Engineer: The target is a 2Fe-2S ferredoxin-type domain-containing protein from the PVC group: MATCKVTFLPANVTVEVDPDDLPQRSEGEPGSLLDIALHNAVEIQHACGGNGVCGTCMVFIEAGMENLSETTEDELDTLQRRPDNATNSRLACQAVVKGDVTVRVPE

The starting antibody Fv, numbered sequentially along each chain, is: VH: QVQLVESGGGVVQPGRSLRLSCAASGFWDDLLLLHWVRQAPGKGLEWVALIFRFRPKAYYSDSVKGRFTISRDNSKNTLYLQLKSLRPDDTAVYYCVGFEPDESGHFYDHWGQGTLVTVSS VL: DIQMTQSPSSLSASIGDRVTITCRASRHIGYSLNWYQHKPGRAPKLLIYEASNLAAGVPSRFSGSGSGTDFTFTISSLQPEDFATYYCQQQGRNGLAFGGGTKVDIK

Structure prediction before any mutation:
């Protein structure tokens, strides 16, 4: 079992997580960036409660995109409603962590 | 501006069925989650069910699971609640609610005025 | 299902009083908690979203705080139009839950 380092910017908070030993209850997908952020007092908006429909939990992946779960068609549909959607955008509530990642939370 | 109008309430006997409708005017496409919430006389608000606008997923409170069915018809901008096996404790005003998130992280919820369902013999 | 325990169930207060209402979640919900005002004959009105954010057009005498399982709603100086029933509401992945409500009456 290898731990992962998840870094949230601009807050510059780095959390070591074990993807096999995640919090029992969460607002996003278990082990998602949102789940980890909320457990560690990092604020990410999630107006729909982490259901992947509102897009308010969109973040930018600065490093480690390959270390996140694959983006589904439903996530892509939600992302493209955002005018600031980018190729490195993910929904924090849907992106499950599998390795080291650096995430920028929009201000 | 979205307006939600419920209809289909009335007086029915226990064990019978009823279908509620909620017609939307305005930007139906902006309502990404759709809910039914009820309030029994002298009681508080109780969530009943939700459905996703663009996904076939629906969720139900434990009090109505197996008896109620939420659905929608996107071509008619209409949300439905099918109430089956009605009991006296299902008596309530039923509200239709639409969740509209915005791009900046705020959201709006739109509530109808309610329709009364009375279950009595 | 999440249980939301709201207290008190009712209170009497005078104009100008500070009113405090609490809500406890049966499990950790981060800050996915809203506060609603409900007056007879009207639809419920959102006051506070995501625990502490004031909804558009809501007077600043209303505030919310808390995260995790324990949440507080405050009216800093009660006004005549504030006599209503107040509900906490959890916005979750698999549904919603309302507290039992707090009826605020004039003393």
């Amino acid at each position: 079992m290898a731990t992962c380092k998840v870094t949230f910017l601009p807050a510059n908070v780095t959390v070591e997580v074990d993807p096999d030993d995640l919090p029992q209850r969460s607002e996003g997908e278990p082990g998602s960036l949102l789940d980890i952020a909320l457990h560690n007092a990092v604020e990410i908006q999630h107006a729909c409660g982490g259901n992947g429909v509102c897009g308010t939990c969109m973040v930018f992946i600065e490093a480690g995109m390959e270390n996140l779960s694959e983006t589904t068609e439903d996530e892509l549909d939600t992302l493209q409603r955002r005018p600031d959607n980018a190729t490195n955008s993910r929904l924090a509530c849907q992106a499950v962590v599998k390795g080291d990642v650096t995430v920028r939370v929009p201000e | 501006q979205v307006q939600l109008v419920e209809s289909g309430g009335g007086v029915v006997q226990p064990g019978r069925s009823l279908r509620l409708s909620c017609a939307a005017s305005g930007f139906w496409d902006d309502l990404l989650l759709l809910h039914w919430v009820r309030q029994a006389p002298g009681k508080g608000l109780e969530w009943v069910a939700l459905i996703f606008r663009f996904r076939p997923k629906a969720y139900y409170s434990d009090s109505v699971k197996g008896r109620f069915t939420i659905s929608r018809d996107n071509s008619k901008n209409t949300l439905y609640l099918q109430l089956k096996s009605l009991r006296p404790d299902d008596t309530a005003v039923y509200y239709c609610v639409g969740f509209e998130p915005d791009e900046s992280g705020h959201f709006y919820d739109h509530w109808g005025q309610g329709t009364l369902v009375t279950v009595s013999s | 299902d999440i249980q939301m325990t709201q207290s008190p169930s009712s209170l009497s207060a005078s104009i100008g009083d500070r009113v405090t209402i609490t809500c406890r979640a049966s499990r950790h919900i981060g800050y996915s908690l809203n506060w609603y005002q409900h007056k007879p004959g009207r639809a419920p009105k959102l006051l506070i979203y995501e625990a502490s954010n004031l909804a558009a057009g809501v007077p600043s005498r209303f505030s919310g705080s808390g995260s995790g399982t324990d949440f507080t709603f405050t009216i800093s100086s009660l006004q005549p139009e504030d006599f209503a029933t107040y509900y906490c509401q959890q916005q979750g992945r698999n549904g919603l839950a309302f507290g039992g409500g707090t009826k605020v009456d004039i003393k």

Analyst: However plausible, the structures and binding effects here are computed, not measured.

Engineer: What does P to H at heavy position 101 do?

Analyst: It is predicted to impair binding. The proline in CDR-H3 rests against target C54, while the histidine variant cannot be placed reliably, leaving the cause uncertain.

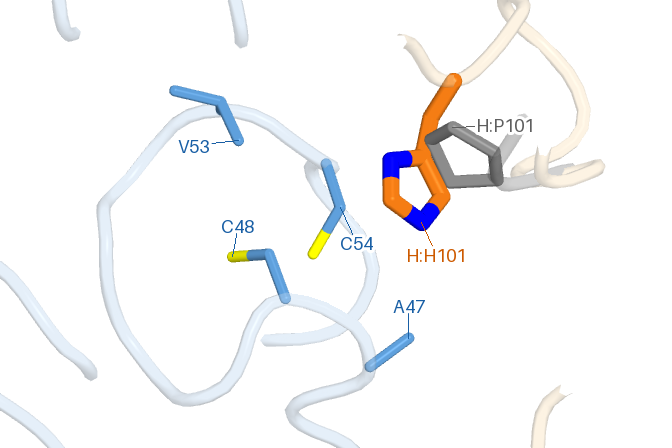
Heavy P to H at position 101 near target C48 and C54, with the old side chain gray, the new orange and target residues blue. Throughout, dashed lines are the polar contacts of just the one model drawn; only those that persist from model to model count as bonds in the text.

Engineer: And F to L at heavy position 107, with Y to K at light position 31?

Analyst: Predicted binding is much stronger, making this the baseline. Leucine keeps phenylalanine's contact with target A47 and adds C48. Lysine gives up tyrosine's contact with target L38 but stays against E43, whose charge may suit it. Either substitution could be responsible.

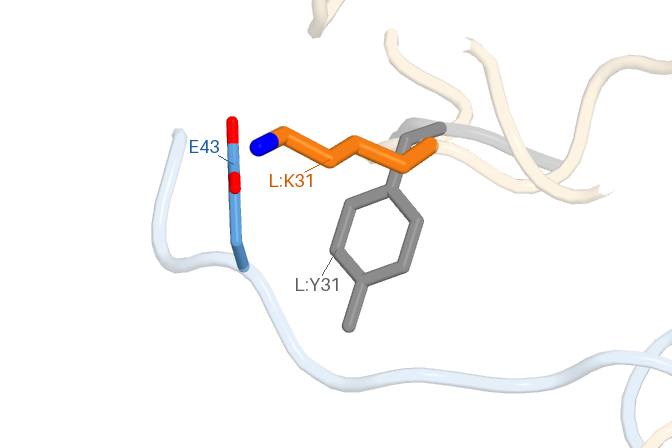
Light Y to K at position 31 beside target E43, with the old binder overlaid on the new pose.

Engineer: What about S to D at heavy position 104 and S to T at light position 32?

Analyst: Predicted affinity hardly moves, so the baseline stays. Heavy 104 only grazes target T56 and R82 either way. Threonine retains a hydroxyl and hydrogen-bonds to target H46, though no longer through that residue's backbone.

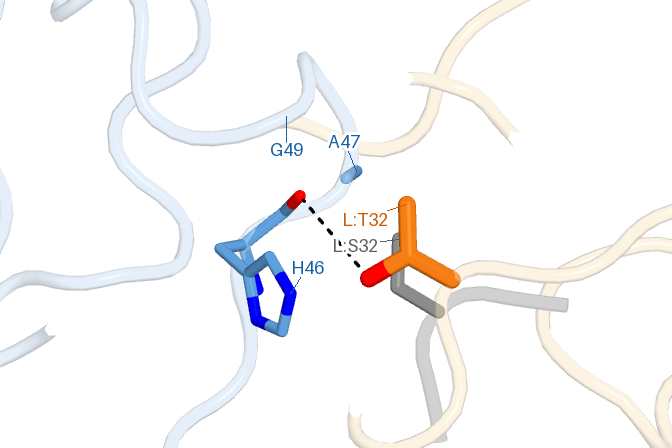
Light S to T at position 32 near target H46 and A47.

Engineer: Q to N at light position 91?

Analyst: Predicted affinity falls sharply. Asparagine still meets target A47 and C48, even adding a hydrogen bond to the A47 backbone, but light R93 loses its backbone bond to target E27. The shorter side chain may shift CDR-L3 unfavorably.

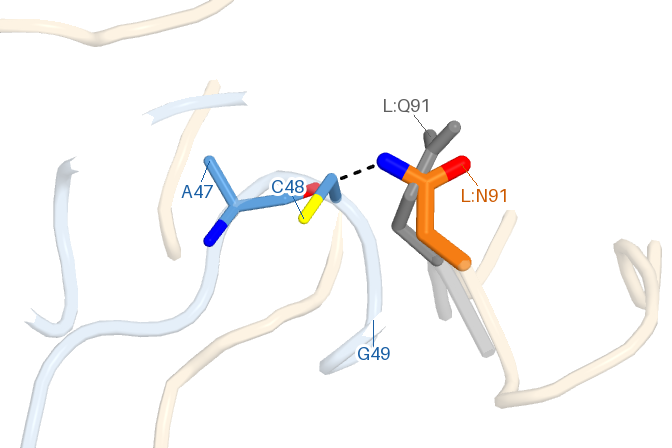
Light Q to N at position 91 near target A47 and C48.

Engineer: Suppose S to D at heavy position 104 accompanies R to K at light position 93.

Analyst: The calculation is essentially indifferent, and neither is kept. Aspartate remains peripheral. Lysine loses a hydrogen bond to target G28 but preserves arginine's salt bridge to E29 and the backbone bonds to E27, G49 and N51.

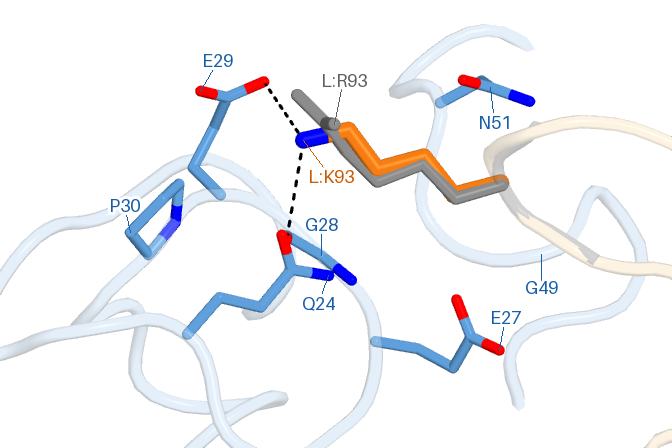
Light R to K at position 93 near target E27, G28 and E29.

Engineer: R to G at heavy position 55, with Q to V at light position 91?

Analyst: The pair is strongly disfavored by the calculation. Glycine cannot replace arginine's hydrogen bond to the target N51 backbone, and valine meets target C48 and G49 instead of A47 and C48. Both replacements at light 91 are shorter than glutamine, so reach may matter.

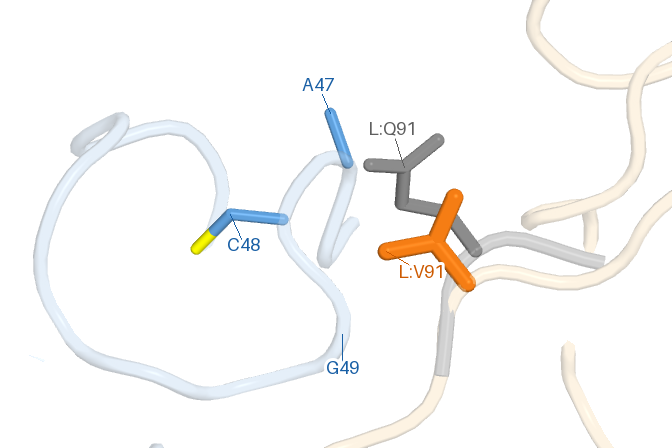
Light Q to V at position 91 near target A47, C48 and G49.

Engineer: In the heavy chain, how about L to F at position 32 and L to Q at position 33?

Analyst: Predicted binding is far weaker. Both CDR-H1 residues still touch target V53, but position 33 swaps nonpolar contact with target C48 for a hydrogen bond to its backbone. An amide may suit this hydrophobic patch poorly, or the ring may crowd it.

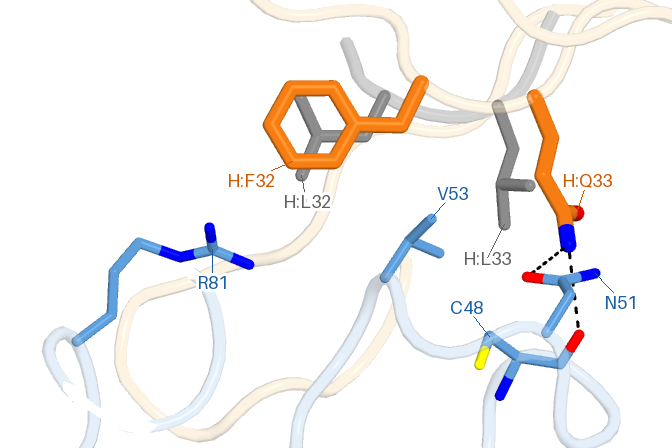
Heavy L to F at position 32 and L to Q at position 33 near target C48 and V53.

Engineer: F to W at heavy position 52, plus G to D at light position 92?

Analyst: These are predicted to impair binding severely, with no dependable pose. In the baseline, phenylalanine lies against target N51 and V53, and glycine skims E27 and G49. Added bulk, or an acid near E27, might be the trouble.

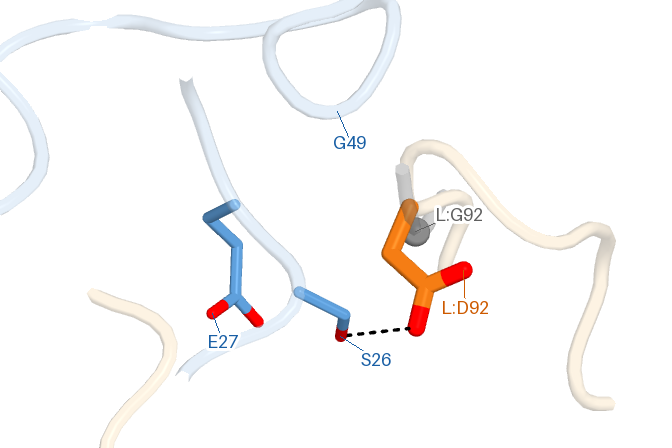
Light G to D at position 92 near target E27 and G49.

Engineer: How does G to D at heavy position 105 fare with S to M at light position 32?

Analyst: Predicted affinity drops steeply. Where glycine made little contact, aspartate gains a salt bridge to target R82. Methionine touches target H46 and A47 but forfeits serine's hydrogen bond to the H46 backbone. That loss, or reduced CDR-H3 flexibility, may outweigh the bridge.

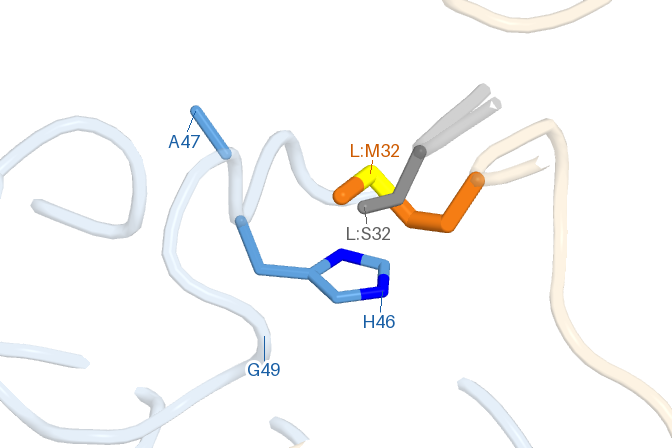
Light S to M at position 32 near target H46 and A47.

Engineer: In the light chain, R to N at position 27 and E to K at position 50?

Analyst: Predicted binding is about the same, leaving the baseline in place. Asparagine loses the salt bridge to target E27 but keeps the hydrogen bond to the R25 backbone. Lysine bonds to target Q45 as glutamate did, suggesting that either charge is acceptable there.

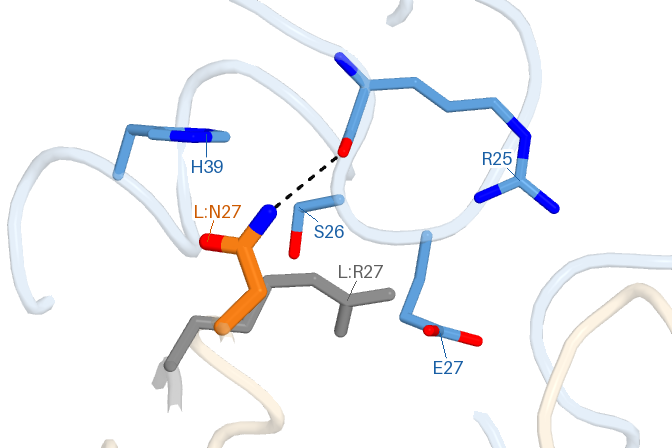
Light R to N at position 27 near target R25, S26 and E27.

Engineer: F to I at heavy position 52, with S to N at light position 32?

Analyst: This variant is predicted to improve binding and becomes the baseline. Isoleucine keeps contact with target N51 but lets go of V53. Serine bonded to the target H46 backbone, while asparagine's amide engages its side chain too. That may help, though the substitutions are not tested separately.

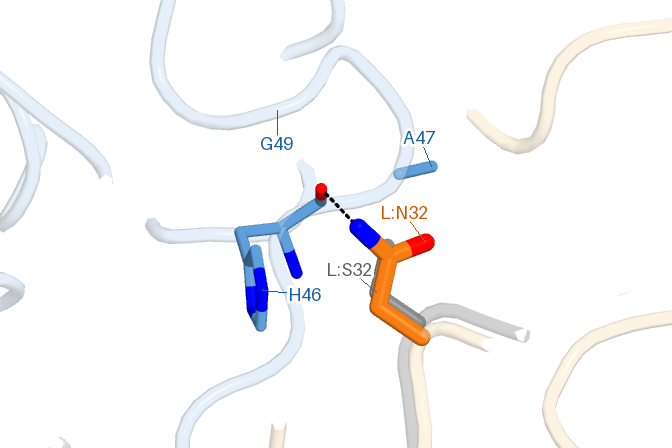
Light S to N at position 32 near target H46 and A47.

Engineer: R to S at heavy position 55 and G to I at light position 92?

Analyst: Predicted affinity falls. Serine loses arginine's hydrogen bond to the target N51 backbone, probably for lack of reach. Light 92 gains a backbone bond to N51, but neighboring light R93 loses its own.

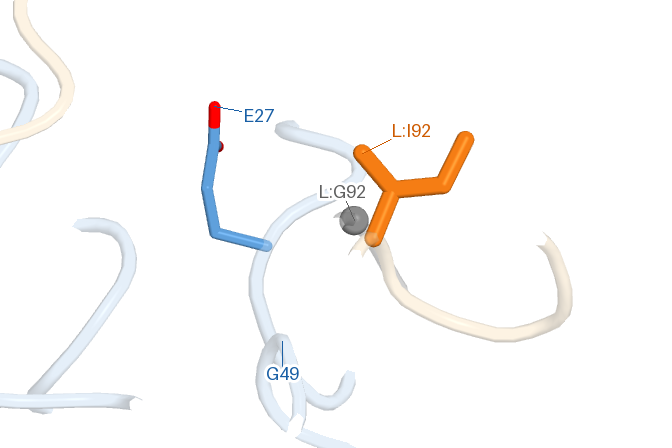
Light G to I at position 92 near target E27 and G49.

Engineer: What happens with L to F at heavy position 33 and N to G at light position 32?

Analyst: The calculation disfavors them heavily. Phenylalanine touches target C48 and V53 as leucine did, whereas glycine abandons asparagine's hold on target H46. That is the more visible loss, although the larger ring could also fit badly.

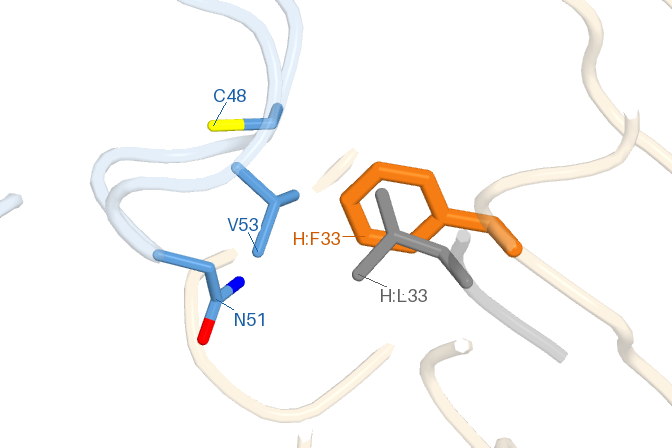
Heavy L to F at position 33 near target C48 and V53.

Engineer: H to T at heavy position 106?

Analyst: Predicted binding is stronger, and this becomes the baseline. Histidine only brushes target T56, and threonine makes no lasting contact, so the contacts do not explain the gain.

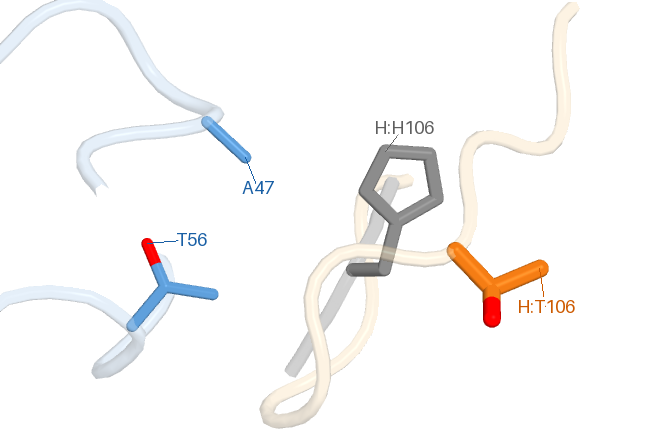
Heavy H to T at position 106 near target A47 and T56.

Engineer: L to F at heavy position 50?

Analyst: Predicted affinity is practically unchanged, so leucine stays. It has no persistent target contact, and phenylalanine merely grazes target N51, apparently too little to matter.

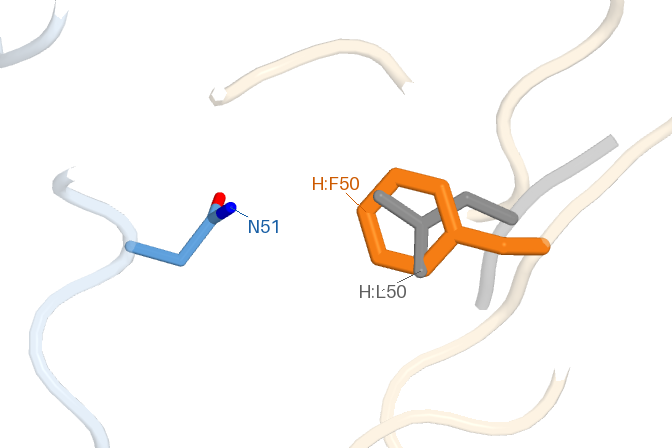
Heavy L to F at position 50 near target N51.

Engineer: In the light chain, G to S at position 30 with R to K at position 93?

Analyst: The calculation shows no real preference, and the baseline stands. Serine draws closer to target E43 than glycine did, while light K31 loses that contact. Lysine at 93 again maintains the salt bridge to target E29.

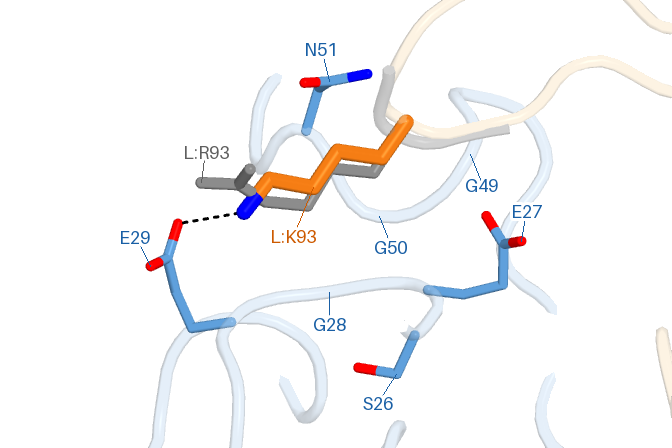
Light R to K at position 93 near target E27, E29 and N51.

Engineer: P to V at heavy position 101, with N to S at light position 32?

Analyst: Predicted binding is much weaker. Valine retains target A47 and C54 but loses proline's contact with C48 and its backbone bond to R81. Serine bonds to the side chain of target H46 but not its backbone. Both losses may contribute.

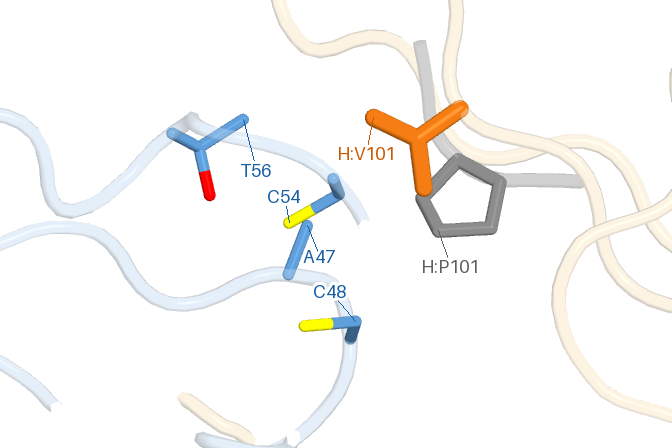
Heavy P to V at position 101 near target A47, C48 and C54.

Engineer: Which design comes out best overall?

Analyst: The one carrying heavy I52, T106 and L107 with light K31 and N32. Its predicted binding is far stronger than the starting design's, and its interface is modelled with confidence: VH: QVQLVESGGGVVQPGRSLRLSCAASGFWDDLLLLHWVRQAPGKGLEWVALIIRFRPKAYYSDSVKGRFTISRDNSKNTLYLQLKSLRPDDTAVYYCVGFEPDESGTLYDHWGQGTLVTVSS VL: DIQMTQSPSSLSASIGDRVTITCRASRHIGKNLNWYQHKPGRAPKLLIYEASNLAAGVPSRFSGSGSGTDFTFTISSLQPEDFATYYCQQQGRNGLAFGGGTKVDIK

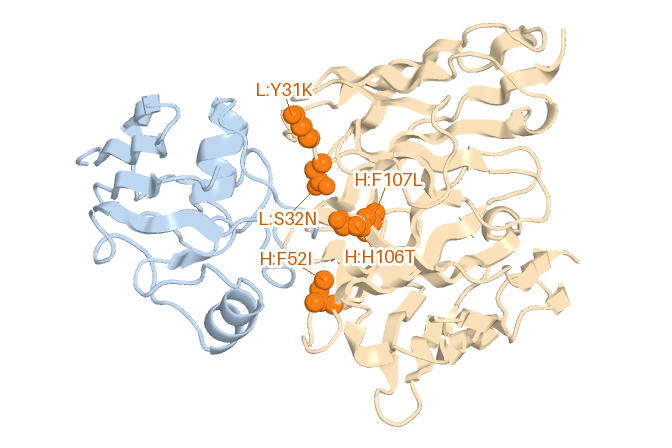
The final complex, with the target pale blue, the binder pale orange and side chains that differ from the start as orange spheres.

Engineer: What does this target want from a binder?

Analyst: The predictions favor nonpolar side chains against target A47, C48, V53 and C54: leucines at heavy 32 and 33 and proline at heavy 101, joined by glutamine at light 91. Around them, they favor asparagine at light 32 for target H46, arginine or lysine at light 93 for target E29, and arginine at heavy 55 and isoleucine at heavy 52 for target N51. Lysine at light 31, beside target E43, and leucine at heavy 107 are favored as a pair, and threonine at heavy 106 on its own.

They argue against shortening light 91 or replacing heavy P101. Less certainly, since these substitutions come in pairs, they disfavor trimming heavy R55, enlarging light G92, altering the CDR-H1 leucines or removing the hydrogen-bonding group at light 32. An added hydrogen bond or salt bridge does not by itself ensure stronger predicted binding.